User: The target is a 4Fe-4S ferredoxin from a Candidatus Bathyarchaeota archaeon: MCPRLLSTAVNSKLLRDKHLLLYSKCIEHEHPEILRRFKEGKTALSVCLTEEHINDIGFKLATILLMAKPKEITILTMDGSPHCIQLHFATRQAKRLTNSKTKINHHVIEKGKVYQIEDTTIRTARHLTEIQQMKDRQQQ

The starting nanobody is: QVQLQESGGGLVQAGGSLRLSCAASGSVTSLSLMGWYRQAPGKQREFVAISGRYGTLYAGSVKGRFTISRDNAKNTVYLQMNSLEPEDTAVYYCNVIKGFDEYWGQGTQVTVSA

Computed backbone of the complex, before any changes:
């Protein structure tokens, strides 16, 4: 049972200089074994992306990055979920806007398998014209 | 679409105060993040302060000297800058974050002389 991101005090010893795991809450039910493995060595915080506003999540992430300065953040979500992908976007945006040095790792679960996703892929996922142009080149 | 207009910059002696204002036009809600960034010549744009629904956040270098506030009725965010130091000299930019969209003002110059 992991605490929620929005309910966690920023000055908690659990966050300072630690490796954080931020994960979409649905993974607790959908993939408990994967979640258990990802929790090892990390401070795990859940995010309910269907109930929580993304700007509140973004503000909290910026606060954590500036005040707690975790060593690393791992993001774990379900691929193909329109709500889950927002956690990847919000963390990336918060890091850029705070000029944080925290290392961010992105992971998604698809059909029971875990994939590591590059930061540039997260950026590209917001740009449909770039994706369309890539598809057009492949169909030549 | 959100348009931003900063005002209130200028030249001030060290120890002085300035109040910056940023009026937002367009669809801005209380859920939007409103904030201030600054960029000194030759330096990277850096975070100064941000106002969210549940609180405010300040860069360490300005905490205690600067106060961010907002008037949701006027869609305006303010930065009260007290005890100004020469290292506060920069162009100050208003910022609004709505969802993932970022809106930036044109900037207002603040110059603090010794």

How does it sit?

Expert: Its CDR2 covers a hydrophobic helical surface around target Phe59, while CDR1 lies against target His53, Asn55 and Phe59. CDR3 reaches the helical stretch from target Gln86 to Leu97, with framework aromatics alongside. Numbering is sequential along each chain. All structures and binding outcomes here are computed rather than measured.

User: What does Arg53→His do?

Expert: It makes a far poorer predicted binder. Arg53 in CDR2 forms a salt bridge with target Asp56, and the candidate has no reliable placement. Histidine, shorter and mostly neutral, probably cannot maintain that pairing.

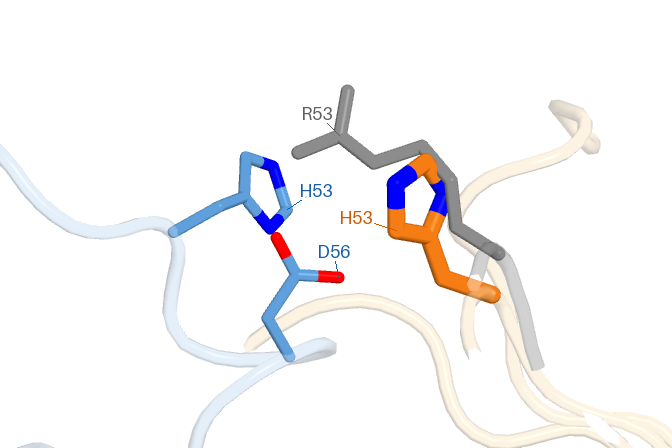
Arg53→His, with the old side chain gray, the new one orange, and target His53 and Asp56 blue. Only one of the repeated predictions is pictured each time, with dashes for its possible hydrogen bonds; the text counts only contacts that most of the models share.

User: And Leu33→Val?

Expert: This underperforms badly in silico. Leu33 in CDR1 rests against target Asn55 and Phe59. No convincing complex emerges with valine, which is also hydrophobic but may be too short to fill the space.

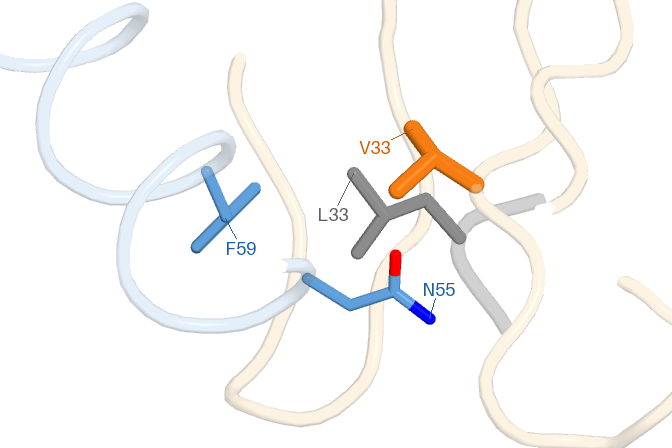
Leu33→Val beside target Asn55 and Phe59.

User: What about Tyr54→Phe + Thr56→Val?

Expert: The candidate outperforms the start in silico and becomes the reference. In CDR2, position 54 still meets target Asp56, and position 56 still grazes target Phe59. Both substitutions remove a hydroxyl, which may suit the edge of a hydrophobic patch, but neither can be credited alone.

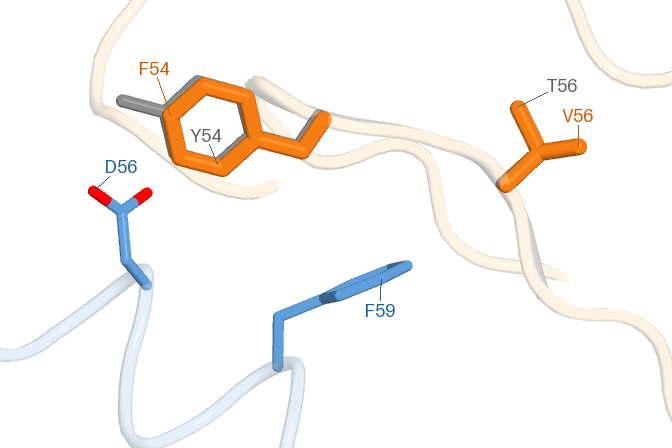
Tyr54→Phe + Thr56→Val near target Asp56 and Phe59.

User: How does Leu57→Ala + Tyr58→Glu + Phe100→Asp fare?

Expert: It is a much poorer predicted binder, with no dependable pose. In the reference, CDR2's Leu57 covers target Phe59, Ala62, Thr63, Leu66 and Met67, while neighbouring Tyr58 makes no lasting contact. CDR3's Phe100 nestles among target Ile54, Gln86, Phe89 and Ala90. Trimming one hydrophobic contact while putting a charge into another plausibly undermines both loops.

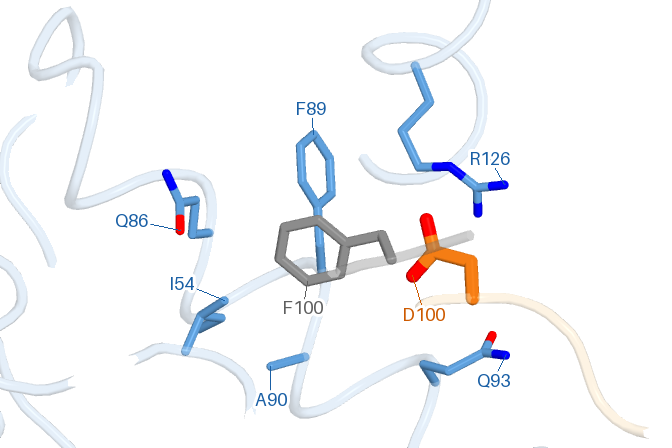
Phe100→Asp among target Ile54, Gln86, Phe89 and Ala90.

User: And Leu31→Tyr + Ser32→Asp + Leu57→Ala?

Expert: It underperforms the reference in silico. In CDR1, Tyr31 keeps leucine's contact with target His53, and Asp32, like serine, only brushes target Asn55. Ala57 merely skims the patch leucine covers, and binder Phe100 loses its backbone hydrogen bond to target Gln93. The lost packing is a likely cause, though it is not isolated.

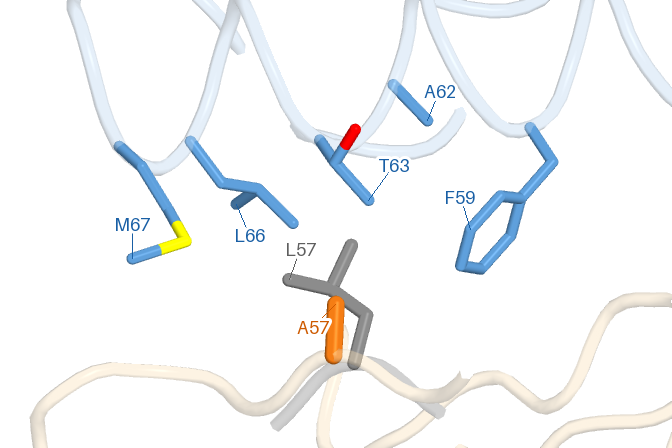
Leu57→Ala facing target Phe59, Ala62, Thr63, Leu66 and Met67.

User: What of Leu31→Tyr + Leu57→Ala + Lys98→Arg?

Expert: It roughly ties in silico, so the reference stays. Tyr31 again meets target His53, and CDR3's Arg98 is as marginal to target Asn55 as lysine is. Ala57 retains close contact only with target Thr63. Alanine is thus tolerated in this combination, for reasons the contacts leave unclear.

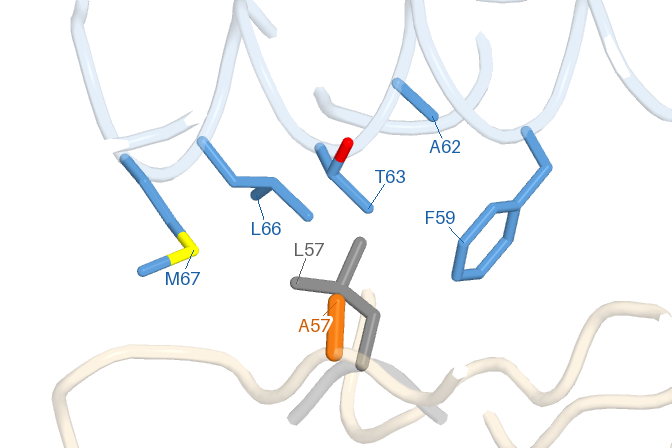
Leu57→Ala with target Thr63 and nearby helix residues.

User: And Leu31→Asp + Ile97→Ala + Phe100→Leu?

Expert: That gives a far poorer predicted binder, which cannot be placed with confidence. In the reference, Leu31 touches target His53, CDR3's Ile97 meets target Leu97, and Phe100 occupies the site around target Phe89. Shedding nonpolar surface at all these places together may be too much, but individual effects cannot be separated.

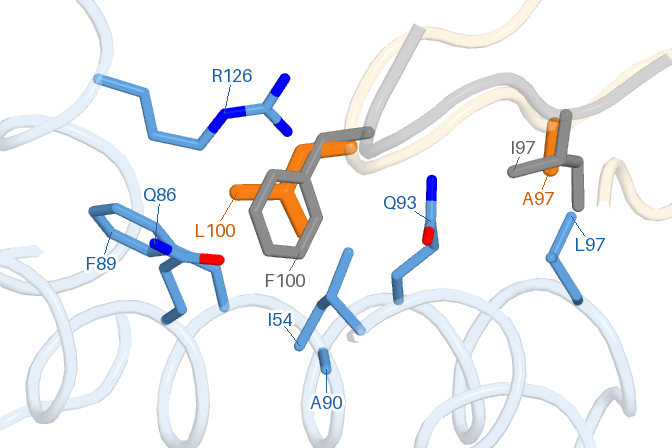
Phe100→Leu + Ile97→Ala near target Phe89, Gln93 and Leu97.

User: What does Tyr58→Ser do?

Expert: It yields a better predicted binder and is carried forward. Neither side chain at this CDR2 position touches the target consistently, so the contacts do not explain the gain.

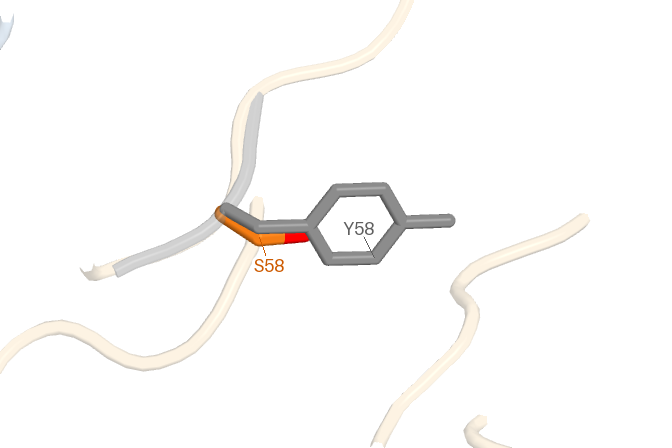
Tyr58→Ser, with no target residue near enough to draw.

User: How about Lys98→His + Gly99→Thr + Glu102→Arg?

Expert: It underperforms heavily in silico, and its pose is uncertain. In the reference's CDR3, Lys98 grazes target Asn55 and the Gly99 backbone hydrogen-bonds to it. Glu102 forms a hydrogen bond with target Gln93 and a salt bridge with target Arg96. Reversing that charge probably brings repulsion, while branched threonine may restrict the loop.

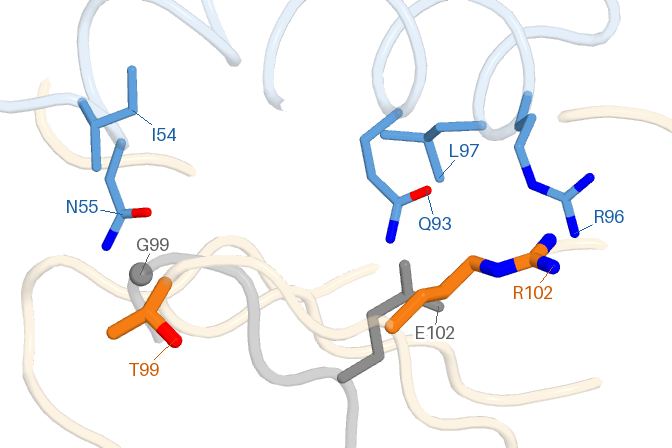
Glu102→Arg + Gly99→Thr near target Asn55, Gln93 and Arg96.

User: And Leu57→Ala + Gly99→Ser?

Expert: This is a poorer predicted binder. Ser99 preserves the backbone hydrogen bond to target Asn55, but Ala57 trades leucine's broad coverage for glancing contact with target Phe59 and Thr63. That suggests lost packing, although serine could carry its own cost.

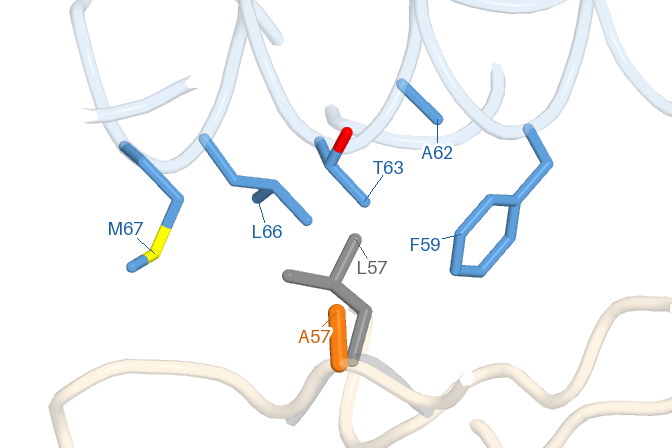
Leu57→Ala opposite target Phe59, Thr63 and Leu66.

User: What happens with Phe54→His + Gly55→Phe + Glu102→Gln?

Expert: The candidate underperforms by a wide margin in silico, with no trustworthy arrangement. The reference's Phe54 leans on target Asp56, and Gly55 lies just within reach of target Phe59, so a ring replacing glycine might crowd or distort CDR2. Gln102 can still make hydrogen bonds but lacks the charge to pair with target Arg96. Any of these substitutions could contribute.

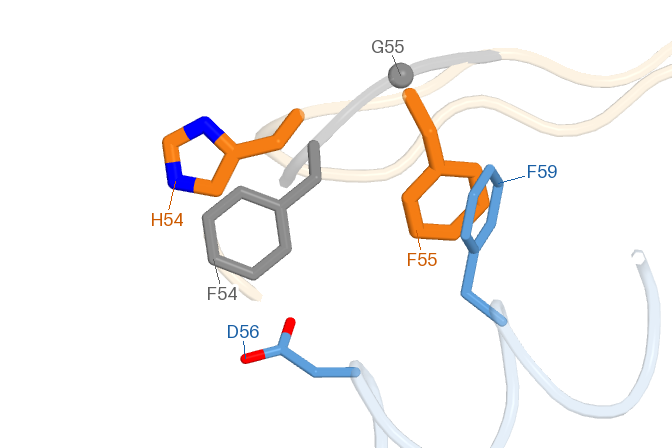
Phe54→His + Gly55→Phe, overlaid on the reference's pose, near target Asp56 and Phe59.

User: And Ser32→His + Leu33→Phe + Phe100→Leu?

Expert: It is a far poorer predicted binder, and no clear binding mode appears. Ser32 is peripheral to target Asn55, whereas Leu33 sits directly against target Asn55 and Phe59, where a ring may not fit. Leu100 also removes an aromatic partner of target Phe89. Which change matters most is unresolved.

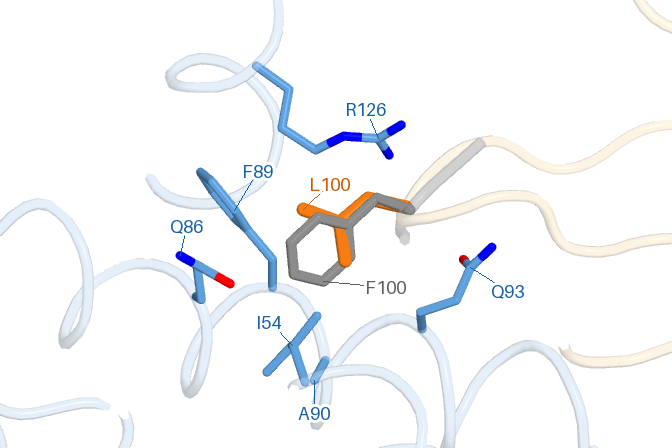
Phe100→Leu among target Gln86, Phe89, Ala90 and Arg126.

User: What about Thr29→Ser + Leu31→Tyr + Ser32→Asp?

Expert: This CDR1 candidate outperforms the reference in silico and replaces it. Position 29 still lacks a stable contact, Tyr31 takes over leucine's place on target His53, and Asp32 only brushes target Asn55, so the contacts offer no clear explanation. Tyr31 and Asp32 also occur in an earlier, poorer candidate, which casts suspicion on its Ala57, though the backgrounds differ.

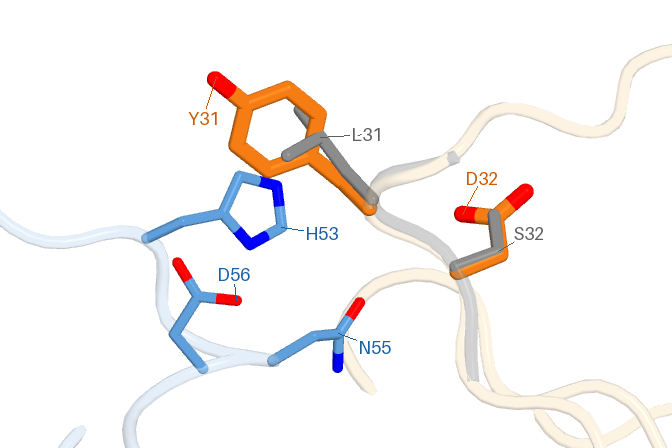
Leu31→Tyr + Ser32→Asp beside target His53, Asn55 and Asp56.

User: And Ile50→Leu + Phe54→Leu + Phe100→Leu?

Expert: The result is a better predicted binder and the new reference. In CDR2, Leu50 stays on target Phe59, and Leu54 now reaches that ring as well as target Asp56. Leu100 gives up target Ile54 but keeps Gln86, Phe89, Ala90 and the backbone hydrogen bond to Gln93. Binder Glu102 also gains packing against target Gln93. Fuller coverage of target Phe59 may explain the gain, and position 100 evidently need not be aromatic.

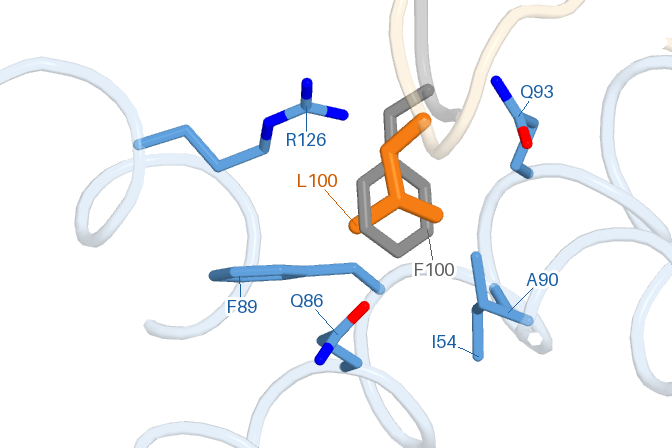
Phe100→Leu with target Ile54, Gln86, Phe89, Ala90 and Gln93.

User: How does Tyr31→Trp + Leu50→Phe + Arg53→Met fare?

Expert: It underperforms sharply in silico. Trp31 touches target Asp56 as well as His53, Phe50 remains on target Phe59, and framework Tyr37 gains a hydrogen bond to the backbone of target Leu97. Met53, however, hardly reaches target Asp56 and cannot form arginine's salt bridge. That loss probably outweighs the added contacts, in line with Arg53→His, though the larger rings may share the blame.

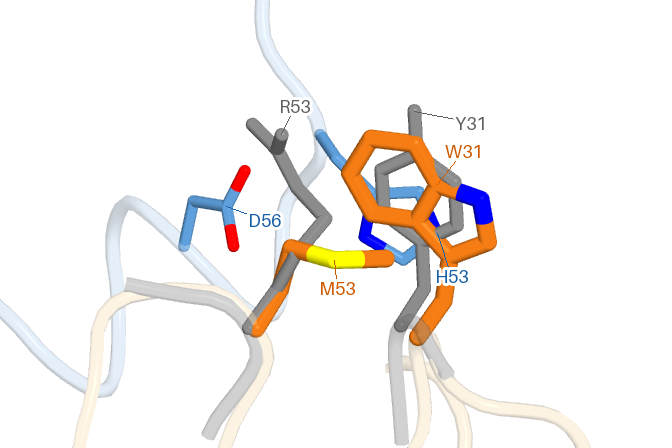
Tyr31→Trp + Arg53→Met near target His53 and Asp56.

User: Which design is best overall?

Expert: The current reference, a far better predicted binder than the start: QVQLQESGGGLVQAGGSLRLSCAASGSVSSYDLMGWYRQAPGKQREFVALSGRLGVLSAGSVKGRFTISRDNAKNTVYLQMNSLEPEDTAVYYCNVIKGLDEYWGQGTQVTVSA

It carries Thr29→Ser + Leu31→Tyr + Ser32→Asp + Ile50→Leu + Tyr54→Leu + Thr56→Val + Tyr58→Ser + Phe100→Leu. Its confidently modelled interface also includes a salt bridge from binder Asp101 to target Arg126.

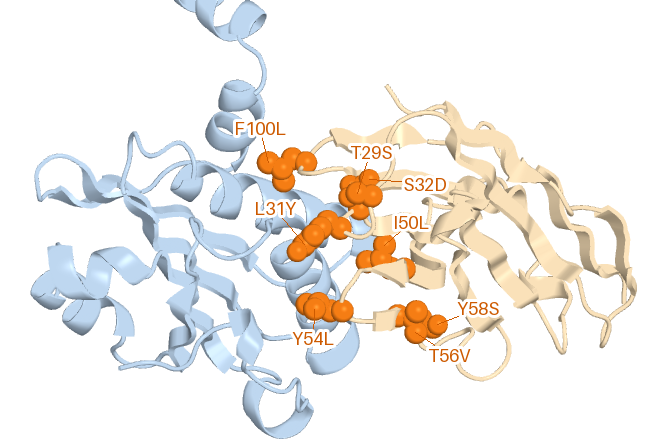
The final complex, with the target pale blue, the binder pale orange and side chains differing from the start as orange spheres.

User: What does this target want from a binder?

Expert: The predictions favor leucine-sized hydrophobic side chains at binder positions 33, 50, 54 and 57, surrounding target Phe59, and leucine or phenylalanine at 100, against target Phe89. They also favor complementary charges, with Arg53 facing target Asp56 and, on less direct evidence, Glu102 facing target Arg96. Serine is preferred to tyrosine at binder position 58.

In the binder, they argue against removing Arg53's charge or shortening Leu33. Combinations containing Ala57 usually fare worse, and those that put aspartate at 100, replace Gly55 or Gly99, or remove the negative charge at 102 are also disfavored.